The target is an XRE family transcriptional regulator from Bacteroidota, possibly a single domain of the full protein. Its binding site is largely helical and mixes hydrophobic patches with charged side chains. The starting design was a 67-residue minibinder with three helices. Every structure and binding effect described here was computed, not measured.

Target sequence: MSYEKIFKKLQEKYTIEEIAESMMIPAELTEEQEKESREALRQLRLKLQRERTEAEKIRYDTLRLRFQMEDYLKEKEFSPEKSFGKCLEEYIHALRKTKKAFAGDIGIHYTRLSRILHGKEEPNLALMYRLEKHSGQLIPAILWWKLMIKKQEHQIRMDEKTRIEEGRKVKNALESRRPDAPDSSGA

Starting binder: SSKKFKKLKKILKKMIKYFKKNGPPDNYELYILLFKAIIKEAEKYPDDEDAEEAIDLALEAVLVLES

A model of the two together, with the target as the first chain:
């Protein structure tokens, strides 16, 4: 059973607090180690209560975007507001960078980036590897790829105009019926 | 509420300390699922300071496990 199935079954029976408590690693810390732990955690809390560094904020925003992408990819329906282009725009925004500067970071022309952001050009696999590297592996290439595939699956199901237009270009298509064949294939 | 997020913060702090000292456990993927669930629950309470702190701790815990 996968970890995801195990966790889902736990959530059916227990609260998040109960699950977290049951997953808490047994405290084998001595009293001295607990004192050191409380001081380290106090310093961490003070750092978090003070102004977060820009780099830490960017990493947290990037990781939250990854989780939003993962959740969306579990949904069956395609949502245009969660498309590849929209997720990429949100990523660039989290970085506090202009689109022009970002295009330079990943080694593509700004006009190409603009077309991808607006859904006018499909991203390729090379770009997805660059996005993974750029995020420090926080958002793996496979998630970007799945966003593109989800849109393409939706297009295949819904785009009758393209289906018809591309169908007209085909020669010698197999017949959907066997006009002269005996009815022996139905066994 | 604030009470569950104060409890979750205490648990997350202990987990982060343990992971930094000992590295990720073999079942770290189950912990990632827990942290995602905490973030989802806490996001329902955008004006709750304890909820926001729990989100930050859960995100830090993920970063520690995946580093």
């Amino acid at each position: 059973m996968s970890y995801e199935k195990i966790f889902k079954k736990l959530q059916e029976k227990y609260t998040i607090e109960e699950i977290a408590e049951s997953m808490m690693i047994p405290a084998e810390l001595t009293e001295e180690q607990e004192k050191e732990s409380r001081e380290a955690l106090r310093q961490l809390r003070l750092k978090l209560q003070r102004e977060r560094t820009e780099a830490e904020k960017i990493r947290y925003d990037t990781l939250r975007l990854r989780f939003q992408m993962e959740d969306y990819l579990k949904e069956k329906e395609f949502s245009p507001e969660k498309s590849f282009g929209k997720c990429l725009e949100e990523y660039i925004h989290a970085l506090r960078k202009t689109k022009k500067a970002f295009a330079g970071d990943i080694g593509i022309h700004y006009t190409r980036l603009s077309r991808i952001l607006h859904g006018k050009e499909e991203p390729n696999l090379a770009l997805m590897y660059r996005l993974e590297k750029h995020s420090g592996q926080l958002i793996p290439a496979i998630l970007w790829w799945k966003l593109m595939i989800k849109k393409q699956e939706h297009q295949i199901r819904m785009d009758e105009k393209t289906r018809i237009e591309e169908g007209r270009k085909v020669k010698n298509a197999l017949e959907s019926r066997r006009p002269d064949a005996p009815d022996s294939s139905g066994a | 509420s604030s009470k569950k997020f104060k409890k979750l913060k205490k648990i997350l702090k202990k987990m982060i300390k343990y992971f930094k000292k000992n590295g990720p456990p073999d079942n770290y993927e189950l912990y990632i699922l827990l942290f995602k669930a905490i973030i989802k629950e806490a996001e329902k309470y955008p004006d709750d300071e304890d909820a926001e702190e729990a989100i930050d701790l859960a995100l830090e815990a993920v970063l520690v496990l995946e580093s």

The binder's first helix lay along target residues including Ala20, Met24 and Leu41. Its second helix met the target's Tyr3, Phe7 and Phe67, and its third faced the target's Tyr60, Leu63 and Arg64. At each step, a script made mutations in the running best binder, and the variant was compared with that parent.

## Step 1: Positions 15, 21 and 56

With Met15→Gln, Lys21→Leu and Asp56→Tyr, predicted binding was about unchanged, so the starting design remained the running best. Gln15 gave up packing on the target's Met23 but hydrogen-bonded to the backbone of its Ile25. Tyr56 exchanged a salt bridge to the target's Arg52 for packing against it, while Leu21 found no lasting partner. Gains and losses may have cancelled.

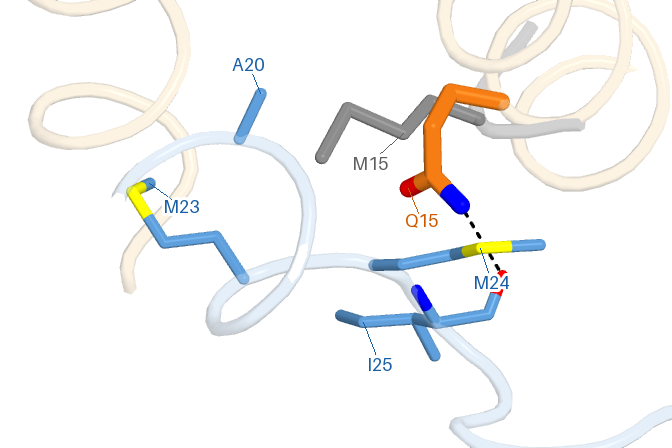
Met15→Gln beside target Met23, Met24 and Ile25, with the old side chain gray, the new one orange and target residues blue. Only one of the repeated predictions is pictured each time, with dashes for its possible hydrogen bonds; the text goes by what most predictions agree on, which may be fewer bonds.

## Step 2: Positions 3, 13 and 36

Lys3→Pro, Lys13→Ile and Lys36→Arg produced a better predicted binder, which became the running best. Lys13 had placed a positive charge near the target's Arg45; isoleucine removed it and extended packing from the target's Leu41 to Ala40 and Leu44. Arg36 kept the salt bridge to the target's Glu70, added one to Asp71 and hydrogen-bonded to the Phe67 backbone, although it sat near positive Lys74. Arginine's broad charged group suits neighbouring acids. Either change could have helped, while Pro3 had no regular contact.

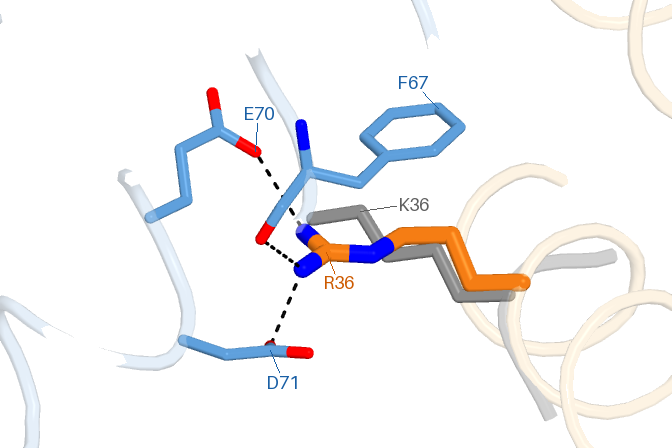
Lys36→Arg with target Phe67, Glu70 and Asp71.

## Step 3: Positions 31, 49 and 56

Tyr31→Leu, Glu49→Leu and Asp56→Glu left the expected binding much the same and were not kept. Leu31 still touched the target's Met23 but, lacking a hydroxyl, lost the hydrogen bond to its backbone. Glu56 reproduced aspartate's contacts, including the salt bridge to the target's Arg52, and Leu49 stayed clear of the interface.

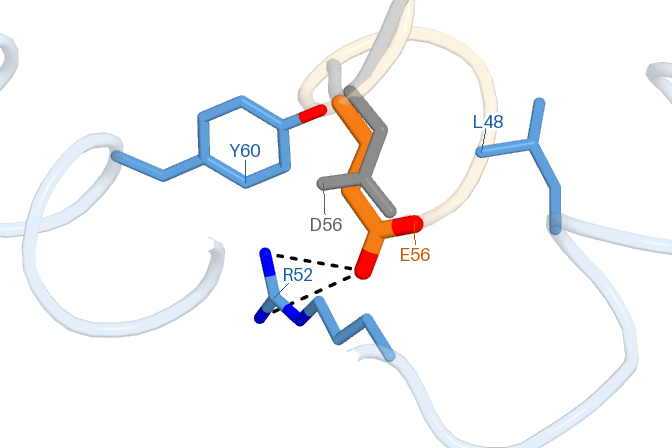
Asp56→Glu with target Leu48, Arg52 and Tyr60.

## Step 4: Positions 21 and 56

The variant carrying Lys21→Leu and Asp56→Tyr was expected to be a far stronger binder and took over as the running best. Tyr56 lay against the target's Arg52 and Tyr60, without the former salt bridge. An aromatic ring offers a broad surface to both kinds of side chain, which may explain the gain, though Leu21 could have contributed without a persistent contact. This pair had also appeared in step 1, where Gln15 or the different parent may have masked its benefit.

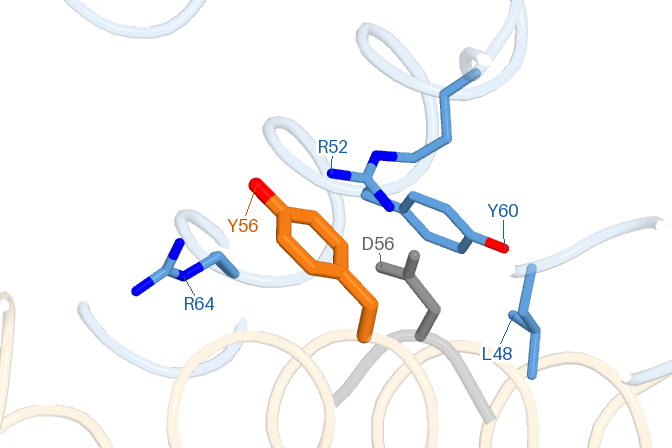
Asp56→Tyr with target Arg52, Tyr60 and Arg64.

## Step 5: Positions 7, 16 and 59

Lys7→Arg, Ile16→Val and Leu59→Val gave a much poorer predicted binder and were discarded. Arg7 preserved the salt bridge to the target's Glu21, but both valines shortened the binder's reach. Val16 lost a faint touch on the target's Leu44, and Val59 no longer packed against its Arg64. Valine also favors helices less than leucine does, another possible cost.

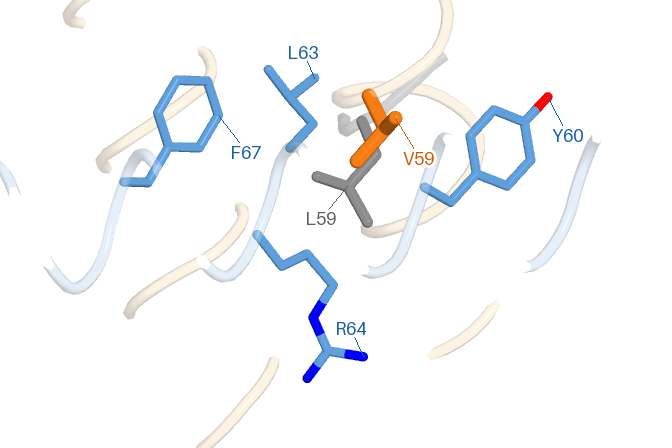
Leu59→Val with target Tyr60, Leu63, Arg64 and Phe67.

## Step 6: Positions 19 and 30

After Phe19→Met and Leu30→Ile, the design was expected to be a weaker binder, and the running best stood. Met19 lost phenylalanine's glancing contact with the target's Ile25. Ile30 retained the target's Tyr3 and Met23 but missed Phe7, suggesting that side-chain shape matters here even at equal size.

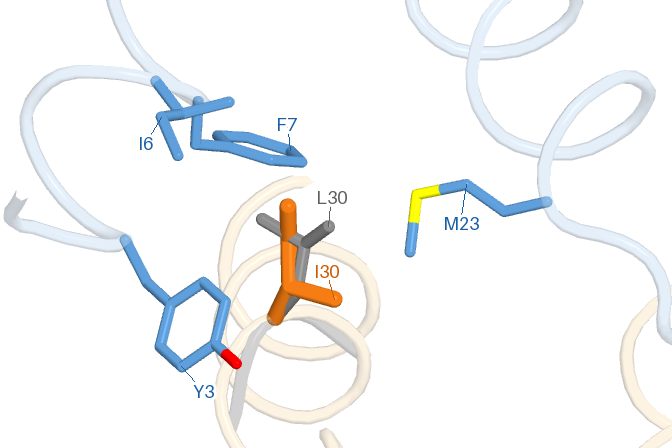
Leu30→Ile with target Tyr3, Phe7 and Met23.

## Step 7: Positions 4 and 57

Lys4→Asn and Leu57→Phe made a far poorer predicted binder, so neither was retained. Lysine's packing on the target's Glu17 gave way to a hydrogen bond from the Asn4 backbone. Phe57 reached the target's Leu44 as well as Leu48, while the binder's Lys14 slipped off the target's Met24. These contacts do not readily explain so large a drop.

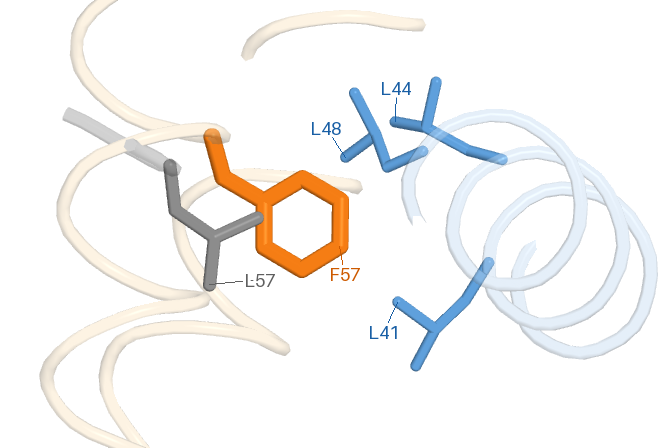
Leu57→Phe with target Leu41, Leu44 and Leu48.

## Step 8: Positions 43 and 66

Pairing Glu43→Tyr with Glu66→Gln was expected to yield a much weaker binder, and the variant was set aside. The glutamates had formed salt bridges with the target's Arg64 and Arg66, respectively. Tyr43 still packed against Arg64 and hydrogen-bonded to it, whereas Gln66 only grazed the target's Leu63. Losing negative charge opposite these arginines was a likely cause.

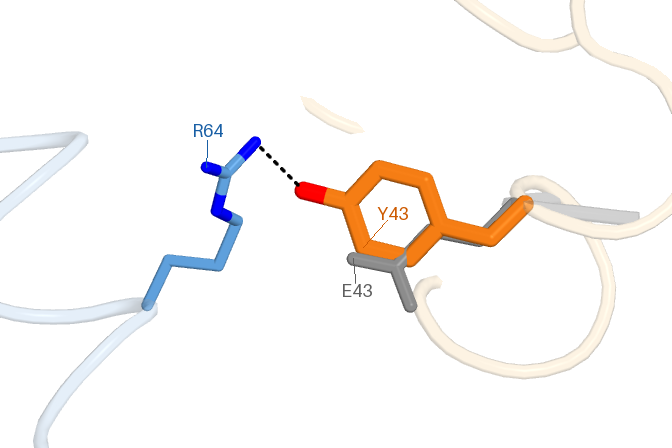
Glu43→Tyr with target Arg64.

## Step 9: Positions 13, 19 and 56

Ile13→Ala, Phe19→Glu and Tyr56→Arg resulted in a markedly poorer predicted binder, leaving the running best in place. Small Ala13 held the target's Leu41 but fell short of Leu44, and Glu19 lost the light touch on its Ile25. Arg56 gave up packing on the target's Arg52 and Tyr60 and brought a positive charge close to Arg52. Thinner packing and repulsion probably both contributed.

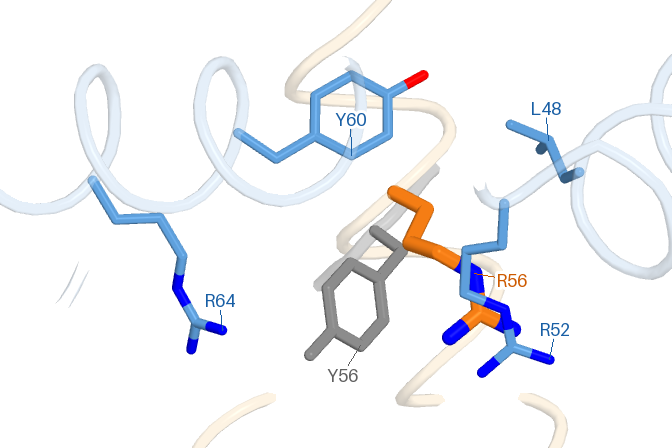
Tyr56→Arg with target Arg52, Tyr60 and Arg64.

## Step 10: Positions 26, 43 and 62

A far weaker binder was expected from Asp26→Ser, Glu43→Val and Val62→Leu, which were all dropped. Ser26 brushed the target's Tyr3 as aspartate had, but Val43 could not replace the salt bridge to its Arg64. Leu62 kept the target's Phe67 and lost Leu63. The binder's Arg36 and Ile39 also lost contacts with Phe67, so the larger leucine may have disturbed the local fit.

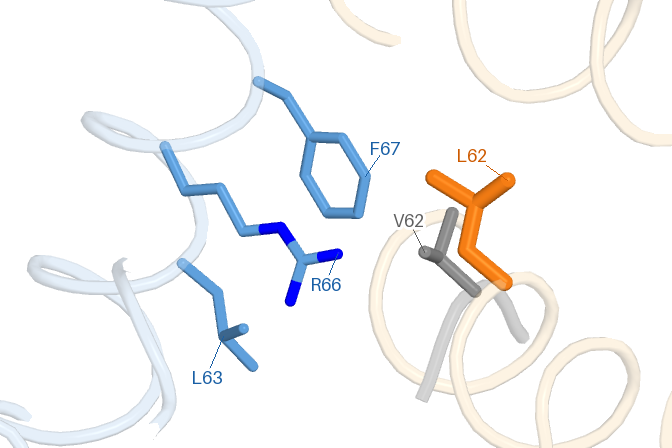
Val62→Leu with target Leu63, Arg66 and Phe67.

## Step 11: Positions 34, 59 and 60

Leu34→Met, Leu59→Gln and Glu60→Ile led to a much poorer predicted binder and went no further. Met34 added the target's Ile19 to its existing partners. However, polar Gln59 lost packing on the target's Arg64, and Ile60 forfeited both a salt bridge to its Lys47 and a hydrogen bond to its Tyr60. The losses on the third helix plausibly outweighed the extra contact.

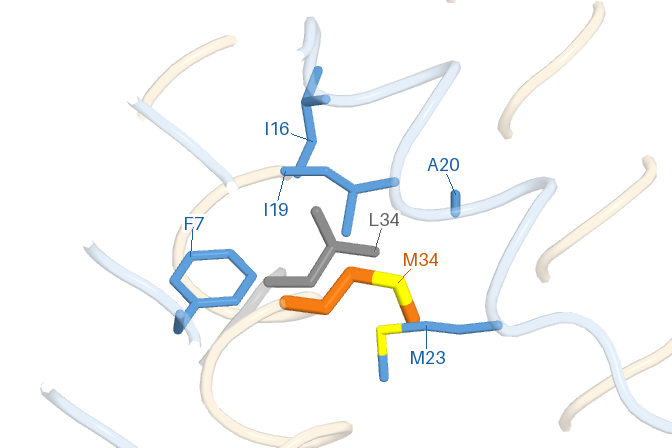
Leu34→Met with target Phe7, Ile19, Ala20 and Met23.

## Step 12: Positions 17, 28 and 29

With Lys17→Val, Tyr28→Lys and Glu29→Gln, the design was expected to be a stronger binder, and it became the running best. Lys17 had packed only on the target's Ser37, while valine also met Ala40 and Leu41, a largely nonpolar surface suited to it. Nearby, the binder's Ile13 reached the target's Leu48, and Leu21 reached its Glu36. Lys28 made no sustained contact and Gln29 stayed on the target's Tyr3, making Val17 the likeliest contributor, though it was never tested alone.

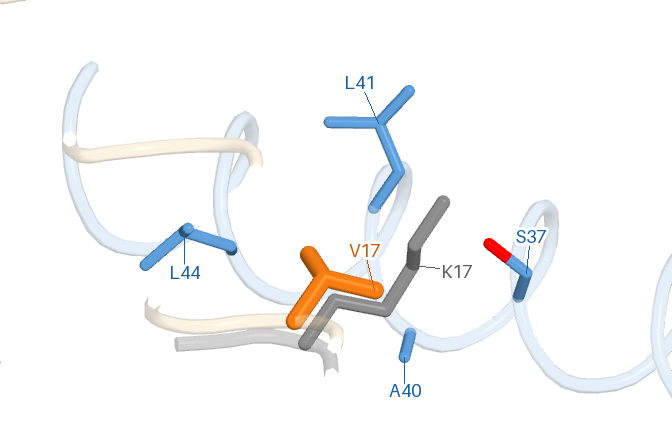
Lys17→Val with target Ser37, Ala40 and Leu41.

## Step 13: Positions 4, 60 and 66

Combining Lys4→Asn, Glu60→Phe and Glu66→Met gave a far poorer predicted binder that was not adopted. Asn4 again hydrogen-bonded through its backbone to the target's Glu17. Phe60 found the target's Leu44 but abandoned the polar links to Lys47 and Tyr60, and Met66 lost the salt bridge to its Arg66. Hydrophobic bulk seemed a poor substitute for these acids.

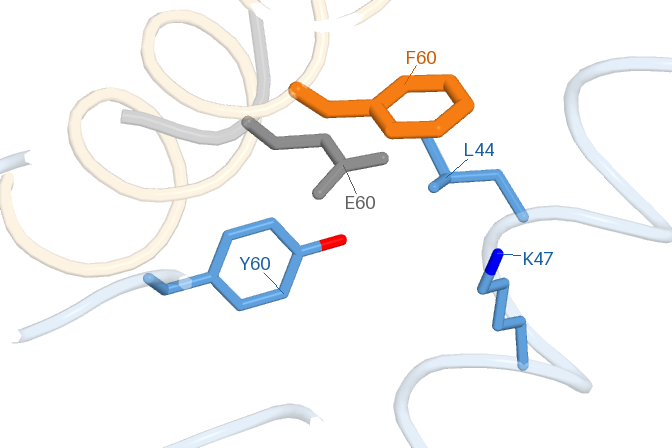
Glu60→Phe with target Leu44, Lys47 and Tyr60.

## Step 14: Positions 7, 34 and 56

Lys7→Arg, Leu34→Met and Tyr56→Glu were expected to make a weaker binder, so the running best held. Arg7 kept the salt bridge to the target's Glu21 but lost packing against it, and Met34 again reached the target's Ile19. Glu56 restored a salt bridge to the target's Arg52 while losing Tyr60. Together with step 4, this suggested that a ring served position 56 better than an acid.

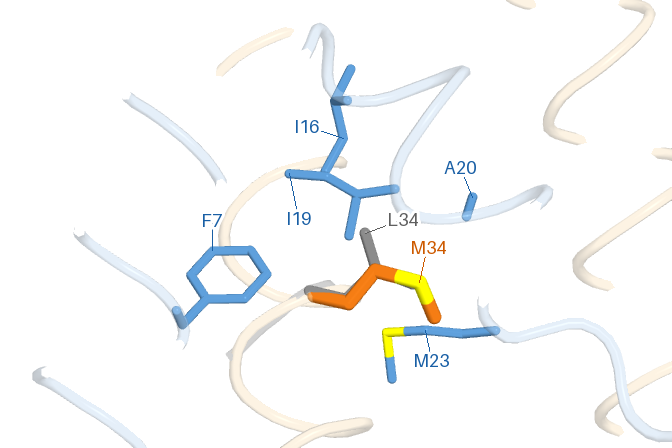
Leu34→Met with target Phe7, Ile19, Ala20 and Met23.

## Step 15: Positions 16 and 26

Ile16→Trp and Asp26→Gln yielded a poorer predicted binder and were rejected. Trp16 touched the target's Ala40 as well as Leu44, but the binder's Val17 lost Ala40 and its Ile13 lost the target's Leu48. The bulky ring may have displaced its neighbours. Gln26, like aspartate, only skimmed the target's Tyr3.

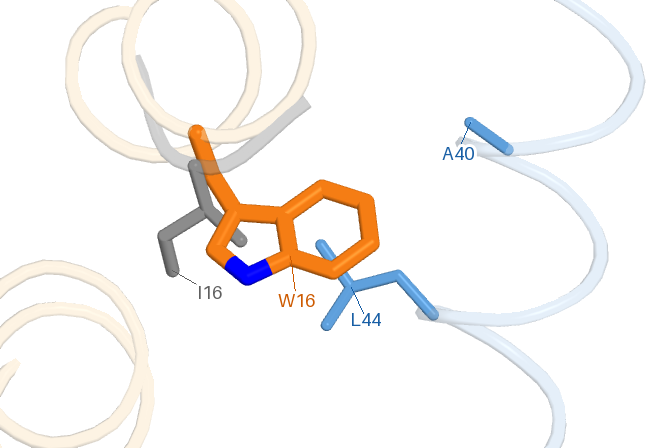
Ile16→Trp with target Ala40 and Leu44.

## The final design

The best design came from step 12 and was expected to be a far stronger binder than the start, with a confidently modelled interface. It carried Lys3→Pro, Lys13→Ile, Lys17→Val, Lys21→Leu, Tyr28→Lys, Glu29→Gln, Lys36→Arg and Asp56→Tyr.

Final binder: SSPKFKKLKKILIKMIVYFKLNGPPDNKQLYILLFRAIIKEAEKYPDDEDAEEAIYLALEAVLVLES

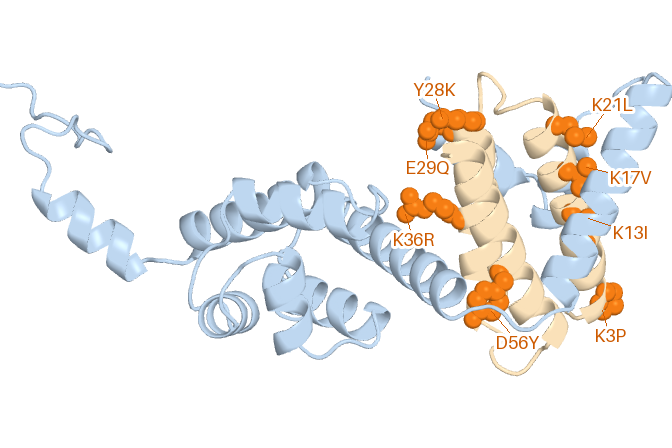
The final complex, with the target pale blue, the binder pale orange and side chains that differ from the start shown as orange spheres.

## What this target wants

Because mutations came in groups, preferences at single positions are inferences. The predictions favored moderately sized hydrophobic residues at binder positions 13, 16 and 17, facing the target's Ala40, Leu41, Leu44 and Leu48. They also favored leucines at binder positions 30 and 34 against the target's Phe7 and Met23, with binder Leu59 and Val62 against the target's Leu63 and Phe67. Binder position 56 did best with tyrosine, lying on the target's Arg52 and Tyr60.

Around this packing, the predictions favored complementary charges: binder Arg36 against the target's Glu70 and Asp71, and glutamates at binder positions 43, 60 and 66 opposite the target's Arg64, Lys47 and Arg66, respectively. They disfavored removing those acids, placing positive charge near the target's Arg45 or Arg52, and shrinking the hydrophobic anchors. Extra bulk at binder positions 16, 57 and 62 also appeared only in poorer predicted binders, even when it added a contact.